The target is a ketosteroid isomerase-like protein from Mucilaginibacter.

Target sequence: MTNKEIIAQVIEAFDNSDGATITSHMTDDVEWHMLGDQVYSGIETVKKFFNDNQDMKVTSSLKNHIIADGDTIVVNGEITCTISNGDLCNMYYCDIYELENFRIKKLTSYIVDKKG

Starting nanobody binder, numbered sequentially along the chain: QVQLQESGGGLVQAGGSLRLSCAASGTTFRIYEMGWYRQAPGKEREFVATIRSNGRIKYADSVKGRFTISRDNAKNTVYLQMNSLKPEDTAVYYCAVERISRFIFQYWGQGTQVTVSS

Structure prediction before any mutation:
């Protein structure tokens, strides 16, 4: 299974809010850099993040590109979520995955709110 | 972890006014949207008013013209000025915030009771 195939499974798990599958592909010392927010360091911290945020609701997802170069995979796309007041929130994302031994060692996430 | 604390609820006669406030603490992360929701006994929680970080405001039709939402970004605090209160406005009022991260996440306060007597 290639790094690109592994990340394809991970991005599908993101769309399904499947934190267990996402974290199964991470190293114990993983770092998740959510730029403009915070850094989550270590697998237990990332697991806690997903456990604390189980109510996320993605209503649509579009994957524009998946670009692989060795142990670095770049995915960009668009997601739509329904927020509590009934409005849609539309975002662009770019995720950079850096793998070690077929597991995610670092994930860097860029998010941009679409004007709405 | 984000903590939200509502205040300003209470008992008021119909036609009266109350001002709710809600302070968000426990983080410096960017708050996308702050708002107010309410739940009357035996009913589902309903949207009341929201205000985005860019200033965009939305009101439920039932409160439009009577309620005013505002926020103080320096204090991470949202306010709801409730005028011309009606018995139908009786509910537990909840503060909520939505954070921008890799996803949008929502955090809820404990609620404050507003009771409007006839």
């Amino acid at each position: 299974m290639t790094n690109k195939e592994i990340i394809a499974q991970v991005i599908e798990a993101f769309d399904n809010s499947d934190g267990a599958t996402i974290t199964s592909h991470m190293t114990d010392d993983v770092e998740w850099h959510m730029l403009g927010d915070q850094v989550y360091s270590g697998i237990e911290t990332v697991k806690k993040f997903f456990n604390d945020n189980q109510d996320m609701k993605v209503t649509s997802s579009l994957k524009n590109h998946i670009i692989a170069d060795g142990d670095t995979i770049v995915v960009n796309g668009e997601i739509t979520c329904t927020i509590s007041n009934g409005d849609l929130c539309n975002m662009y994302y770019c995720d950079i995955y850096e793998l070690e031994n077929f597991r995610i060692k670092k994930l860097t996430s860029y998010i941009v709110d679409k004007k709405g | 972890q984000v903590q939200l604390q509502e205040s300003g609820g209470g008992l008021v006669q119909a036609g009266g006014s109350l001002r709710l406030s809600c302070a968000a603490s426990g983080t410096t992360f960017r708050i996308y949207e702050m708002g107010w929701y309410r739940q009357a006994p035996g009913k589902e929680r309903e949207f009341v008013a929201t205000i985005r970080s860019n200033g965009r405001i939305k009101y439920a039709d039932s409160v439009k013209g009577r309620f005013t939402i505002s926020r103080d970004n320096a204090k991470n605090t949202v306010y709801l000025q409730m005028n011309s209160l009606k018995p139908e406005d009786t509910a537990v009022y909840y503060c909520a915030v939505e954070r921008i991260s890799r996803f949008i996440f929502q955090y809820w306060g404990q609620g404050t009771q507003v009771t409007v007597s006839s």

All structures and binding outcomes here are predicted by computation, not measured.

## Mutant 1

Problem: Binder Phe29 in CDR1 grazes target Asp37, and Gln106 in CDR3 hydrogen-bonds to target Ser84. Summarise the predicted binding consequence of p.Phe29Arg with p.Gln106Glu.

Solution: Enhanced binding is predicted, making this the running best. Arg29 forms a salt bridge with target Asp37 and bonds to its backbone. Glu106 keeps the hydrogen bond and pairs with target Lys57. Either new charge pair could explain the gain.

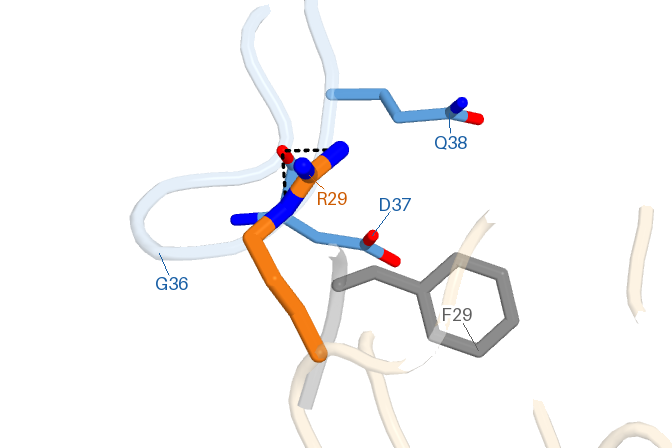
The p.Phe29Arg replacement beside target Gly36, Asp37 and Gln38, with the old side chain gray, the new one orange and target residues blue. Here and below, any dashes link polar atoms that lie close in one sampled model; some don't hold up in repeat predictions, and the text doesn't count them.

## Mutant 2

Problem: Binder Arg52 in CDR2 pairs with target Asp87, while Phe105 in CDR3 rests against target Phe49, Asn53 and Met56. Is predicted binding worse or better with p.Arg52Lys and p.Phe105Ile?

Solution: Far worse. The model cannot place the binder reliably, so contacts offer no explanation.

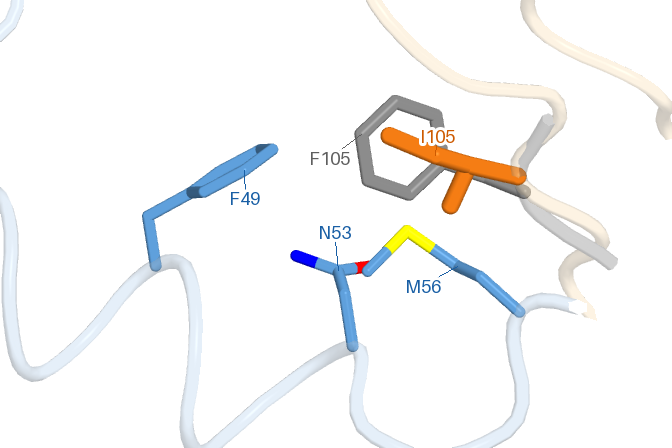
The p.Phe105Ile replacement near target Phe49, Asn53 and Met56.

## Mutant 3

Problem: Binder Thr27 hydrogen-bonds to target Gln38, and Arg56 has no stable contact. In CDR3, Ile100 touches target Cys89 and Met91, and Ile104 touches target Lys57 and Cys81. True or false: combining p.Thr27Asn, p.Arg56Lys, p.Ile100Leu and p.Ile104Val would outperform the running best.

Solution: True, it is predicted to bind better, and all four replacements carry forward. Asn27 bonds to both target Asp37 and Gln38, a possible source of the gain. Leu100 keeps the same partners, Val104 retains target Cys81, and Lys56 stays unengaged.

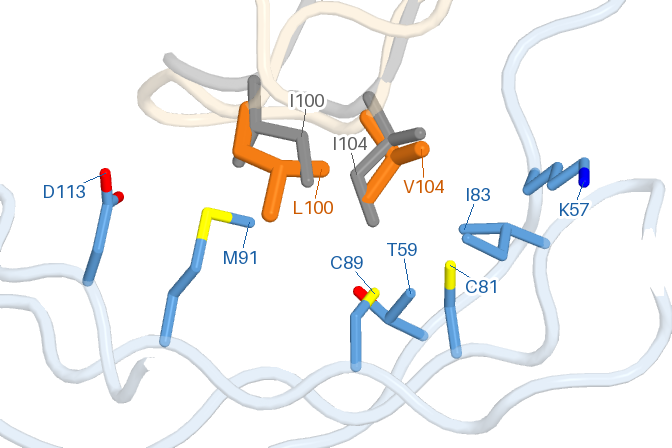
The p.Ile104Val and p.Ile100Leu replacements near target Lys57, Cys81, Cys89 and Met91.

## Mutant 4

Problem: Binder Arg29 and Ser101 both hydrogen-bond to target Asp37, Arg29 also pairing with its charge. Would p.Arg29Phe with p.Ser101Gly be preferred over the running best?

Solution: No, the running best is predicted to bind better. Phe29 lies against target Gly36 and Asp37, while Gly101 makes only faint contact. Neither side chain can donate a hydrogen bond, probably leaving the aspartate less well satisfied.

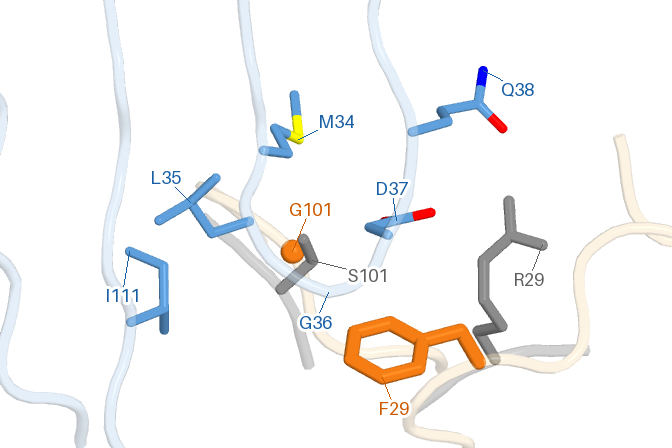
The p.Arg29Phe and p.Ser101Gly replacements around target Gly36 and Asp37.

## Mutant 5

Problem: Binder Thr50 in CDR2 hydrogen-bonds to target Asn85, and Ser101 to target Asp37. If p.Thr50Gln and p.Ser101Arg were the only differences from the running best, would binding remain the same?

Solution: No, it is predicted to decrease sharply. No dependable complex emerges. Both side chains grow, so crowding is possible, but no contacts confirm it.

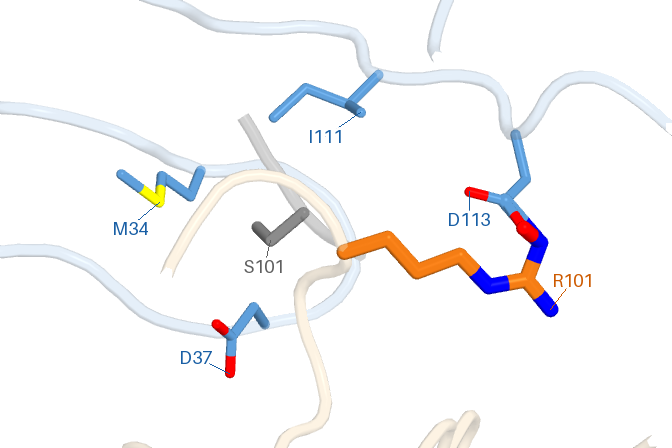
The p.Ser101Arg replacement near target Met34, Asp37, Ile111 and Asp113.

## Mutant 6

Problem: Binder Arg29 pairs with target Asp37. Lys58 in CDR2 pairs with target Asp87 and bonds to the backbone of target Asn85. Summarise the expected effect of p.Arg29Asn with p.Lys58Thr.

Solution: Reduced binding is predicted. Asn29 preserves a bond to the target Asp37 backbone, but Thr58 has no lasting partner. Removing positive charges that face target aspartates is the likely cost.

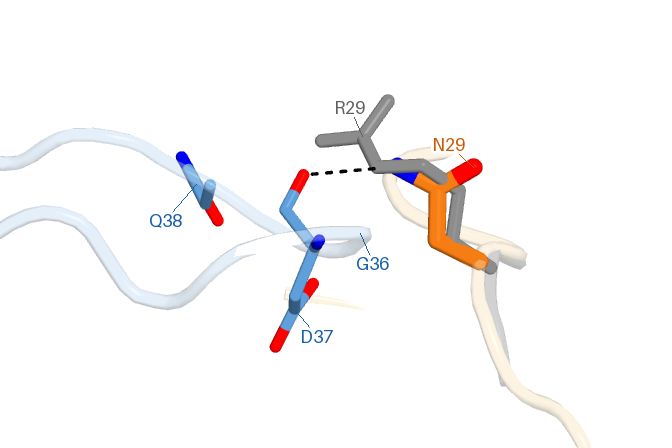
The p.Arg29Asn replacement beside target Gly36, Asp37 and Gln38.

## Mutant 7

Problem: Binder Glu33 in CDR1 hydrogen-bonds to target Asn85 and lies near target Asp87. Glu106 bonds to target Ser84. Is predicted binding worse or better with p.Glu33Gln and p.Glu106Ala?

Solution: Better, and both replacements carry forward. Gln33 keeps the hydrogen bond without placing negative charge beside target Asp87. That relief may outweigh Ala106 merely brushing target Ser84 and Arg29 losing its salt bridge.

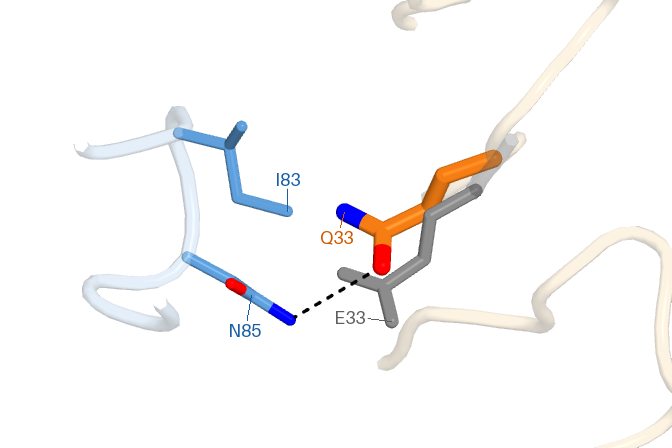
The p.Glu33Gln replacement near target Ile83 and Asn85.

## Mutant 8

Problem: Binder Gln33 bonds to target Asn85, and Glu98 in CDR3 bonds to the side chain and backbone of target Ser84. True or false: p.Gln33Glu with p.Glu98Val would outperform the running best.

Solution: False, it is predicted to underperform badly. Glu33 again brings like charge near target Asp87, and Val98 only skims target Ile83 and Ser84. With alanine at binder position 106, neither 98 nor 106 can bond to that serine, probably compounding the repulsion.

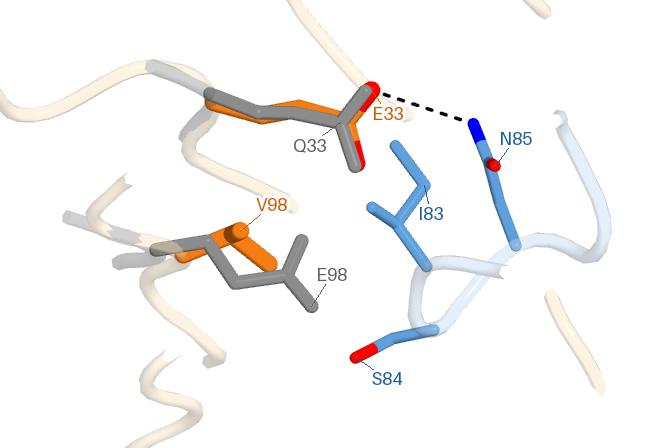
The p.Glu98Val and p.Gln33Glu replacements near target Ile83, Ser84 and Asn85.

## Mutant 9

Problem: Binder Arg29 bonds to the target Asp37 backbone. Arg102 in CDR3 lies among target Phe14, Trp32, Met34, Tyr93 and Ile111 and pairs with target Asp95. Would p.Arg29Gly with p.Arg102Ala be preferred over the running best?

Solution: No, the running best is predicted to bind far better. Gly29 loses its bond, and Ala102 retains only target Trp32 and Met34. Alanine probably leaves the pocket underfilled and its aspartate unpaired, although Gly29 may share the blame.

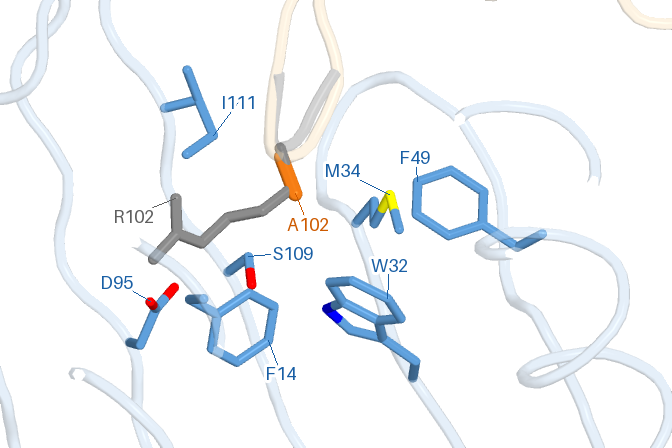
The p.Arg102Ala replacement among target Phe14, Trp32, Met34 and Asp95.

## Mutant 10

Problem: Binder Asn27 hydrogen-bonds to target Asp37, and Lys56 now reaches the backbone of target Gly116. With only p.Asn27Lys and p.Lys56Thr, would binding remain the same?

Solution: No, it is predicted to decrease. Lys27 bonds to target Gln38 instead, Thr56 loses contact, and binder Arg29 releases the target Asp37 backbone. Weaker bonding around that aspartate may contribute.

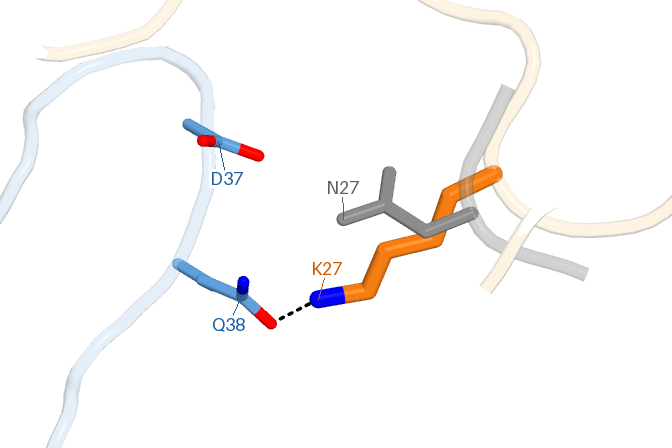
The p.Asn27Lys replacement beside target Asp37 and Gln38.

## Mutant 11

Problem: Binder Arg30 in CDR1 touches target Gly36 and Asp37 and bonds to the target Ile111 backbone. Phe105 contacts target Phe49, Asn53 and Met56. Summarise the expected effect of p.Arg30Val with p.Phe105His.

Solution: Reduced binding is predicted. Val30 keeps only target Asp37. His105 gains a hydrogen bond to target Asn53 but loses target Met56. The new bond apparently cannot repay the lost reach and hydrophobic contact.

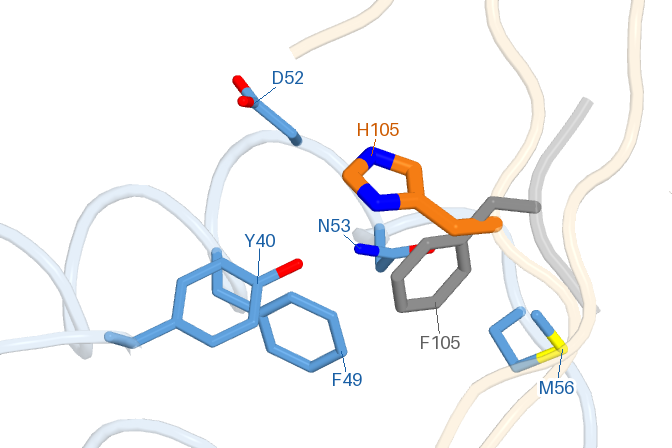
The p.Phe105His replacement near target Phe49, Asn53 and Met56.

## Mutant 12

Problem: Binder Glu98 hydrogen-bonds to target Ser84, which Ala106 scarcely meets. Is predicted binding worse or better with p.Glu98Val and p.Ala106Glu?

Solution: Better, giving a new running best. Val98 settles against target Ile83. Glu106 takes over the bonds to target Ser84, pairs with target Lys57 and bonds backbone to backbone with target Asp55. Unlike in mutant 8, Val98 comes with neutral Gln33 and another partner for the serine, which probably explains the contrast.

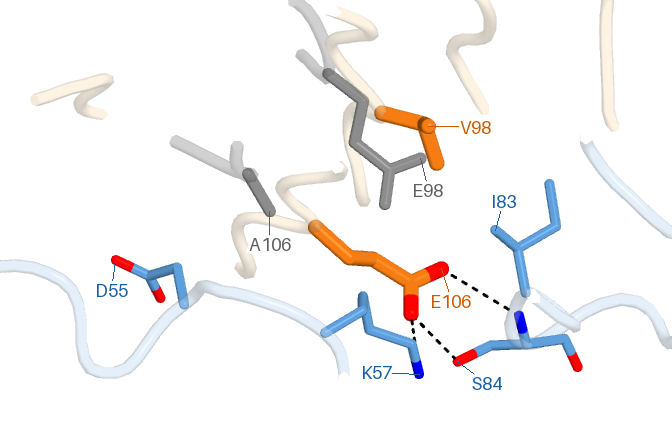
The p.Ala106Glu and p.Glu98Val replacements near target Asp55, Lys57, Ile83 and Ser84.

## Mutant 13

Problem: In CDR3, binder Arg99 pairs with target Asp37. Arg102 pairs with target Asp95 amid target Met34, Tyr93, Ser109 and Ile111. True or false: p.Arg99Gly with p.Arg102Lys would outperform the running best.

Solution: False, it is predicted to fall far short. Gly99 loses contact. Lys102 keeps its salt bridge but leaves target Tyr93 and Ile111. Arginine's broad, flat tip may fill this pocket better, though losing Arg99 could also explain the drop.

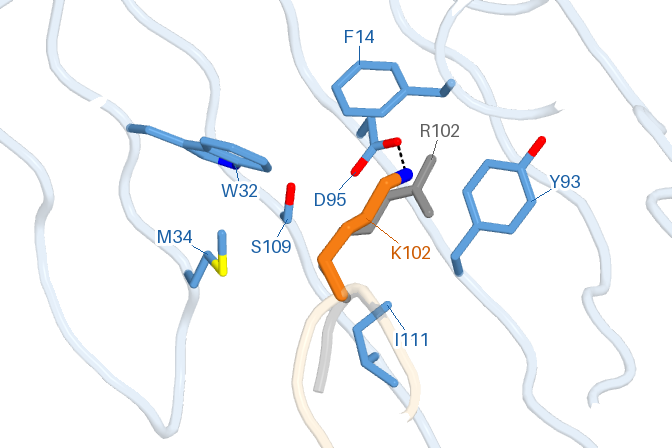
The p.Arg102Lys replacement among target Trp32, Tyr93, Asp95 and Ile111.

## Mutant 14

Problem: Binder Ser101 hydrogen-bonds to target Asp37. Val104 touches target Lys57, Thr59 and Cys81, bonding backbone to backbone with the lysine. Would p.Ser101Ala with p.Val104Ser be preferred over the running best?

Solution: No, the running best is predicted to bind far better. Ala101 touches target Asp37 without bonding, and Ser104 keeps only target Cys81. Binder Glu106 also loses its backbone bond, suggesting that valine helps seat this stretch of CDR3.

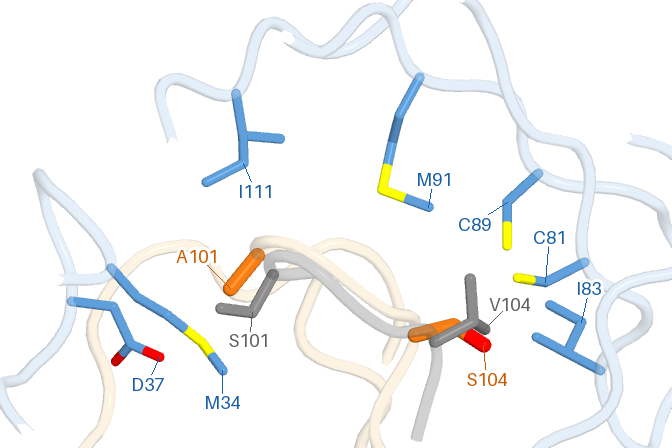
The p.Val104Ser and p.Ser101Ala replacements near target Asp37, Cys81 and Met91.

## Mutant 15

Problem: Binder Arg99 pairs with target Asp37, and Glu106 engages target Asp55, Lys57 and Ser84. With only p.Arg99Tyr and p.Glu106Gln, would binding remain the same?

Solution: No, it is predicted to decrease greatly. Tyr99 hydrogen-bonds to target Asp37, and Gln106 keeps only target Ser84. These neutral hydrogen bonds seem poor substitutes for the salt bridges, and binder Asn27 and Arg29 also lose their bonds to the aspartate.

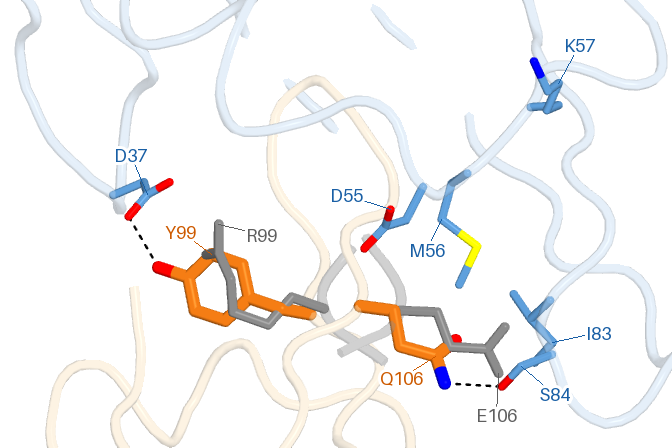
The p.Glu106Gln and p.Arg99Tyr replacements near target Asp37, Lys57 and Ser84.

## Mutant 16

Problem: Binder Val104 contacts target Lys57, Thr59 and Cys81, while Glu106 links target Asp55, Lys57 and Ser84. Summarise the expected effect of p.Val104Ala with p.Glu106Asp.

Solution: Greatly reduced binding is predicted. Ala104 retains only target Cys81. Asp106 stays by target Ile83 and Ser84 but misses target Lys57, probably because it is too short. Binder Gln33 and Thr50 also lose their bonds to target Asn85.

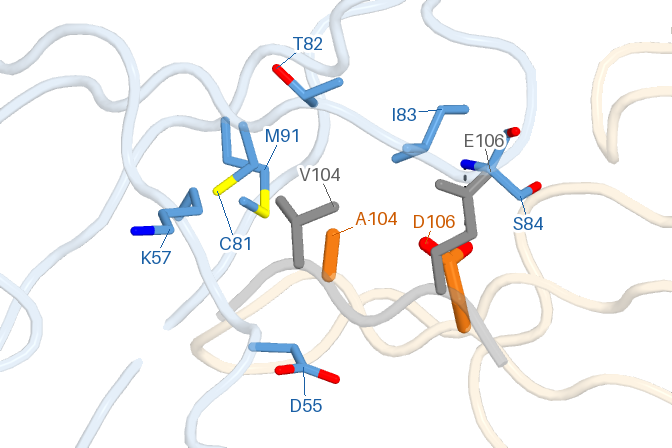
The p.Val104Ala and p.Glu106Asp replacements near target Lys57, Cys81 and Ser84.

## Mutant 17

Problem: Binder Asn27 bonds to target Asp37 and Gln38, and Arg29 to target Asp37. Leu100 touches target Cys89 and Met91, and Val104 touches target Lys57, Thr59 and Cys81. Is predicted binding worse or better with p.Asn27Thr, p.Arg29Phe, p.Leu100Ile and p.Val104Ile?

Solution: Far worse. Thr27 and Phe29 make no hydrogen bonds, and Ile100 keeps only target Cys89. Ile104 contacts target Cys81, Cys89 and Met91 but loses the backbone bond to target Lys57. Both loops appear less well anchored, and no replacement can be singled out.

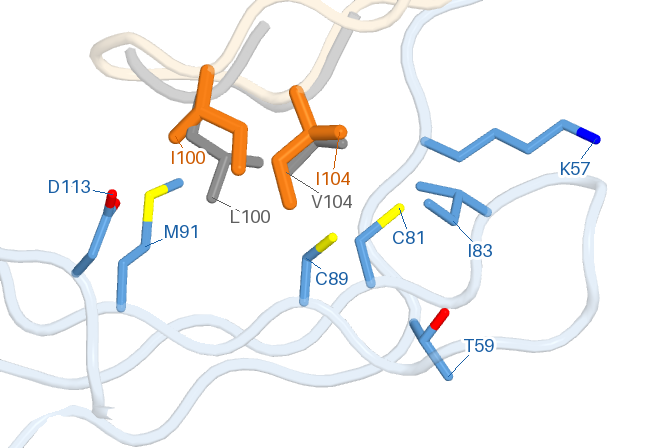
The p.Val104Ile and p.Leu100Ile replacements near target Lys57, Cys81, Cys89 and Met91.

## Mutant 18

Problem: Binder Ser101 bonds to target Asp37, and Phe105 covers target Phe49, Asn53 and Met56. True or false: p.Ser101Ala with p.Phe105Gly would outperform the running best.

Solution: False, it is predicted to underperform. Ala101 and Gly105 make only glancing contacts, so the missing hydroxyl and ring are likely costs. Mutant 14 shares Ala101 and falls further, suggesting that p.Val104Ser is more disruptive than p.Phe105Gly.

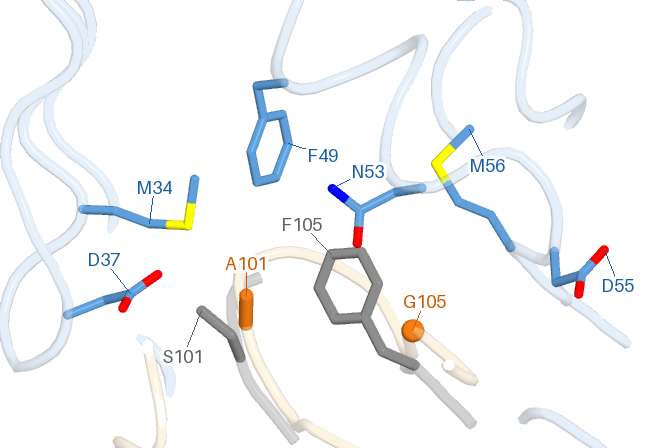
The p.Ser101Ala and p.Phe105Gly replacements near target Asp37, Phe49, Asn53 and Met56.

## What the predictions favor

The best design overall is mutant 12, predicted to bind far better than the starting nanobody: QVQLQESGGGLVQAGGSLRLSCAASGNTRRIYQMGWYRQAPGKEREFVATIRSNGKIKYADSVKGRFTISRDNAKNTVYLQMNSLKPEDTAVYYCAVVRLSRFVFEYWGQGTQVTVSS

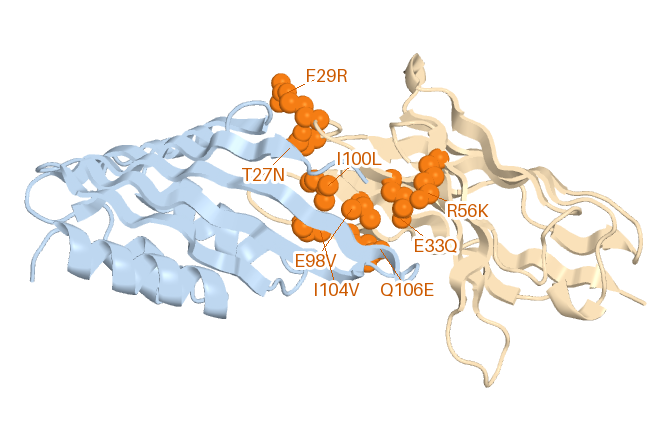
The final complex, with the target pale blue, the binder pale orange and side chains that differ from the start as orange spheres.

Because replacements always come in groups, preferences at single positions remain inferences. The predictions favor a CDR3 that combines hydrophobic fit with matched charges. Binder Arg102 reaches target Asp95 in a largely hydrophobic pocket. Phe103, never varied, and Phe105 cover target Phe49 and Met56. Val104 suits target Lys57, Thr59 and Cys81, while Leu100 and Val98 supply nonpolar contact with target Cys89, Met91 and Ile83.

Around this core, target Asp37 favors hydrogen-bond donors and positive charge from binder Asn27, Arg29, Arg99 and Ser101. Binder Arg30 pairs with target Asp113, and Arg52 and Lys58 with target Asp87. Gln33 and Thr50 offer neutral hydrogen bonds to target Asn85, and Glu106 is long enough to link target Lys57 and Ser84.

The predictions argue against negative charge beside target Asp87, stripping donors from target Asp37, shrinking binder residues 102, 104 or 105, and leaving target Ser84 without a glutamate at binder position 98 or 106.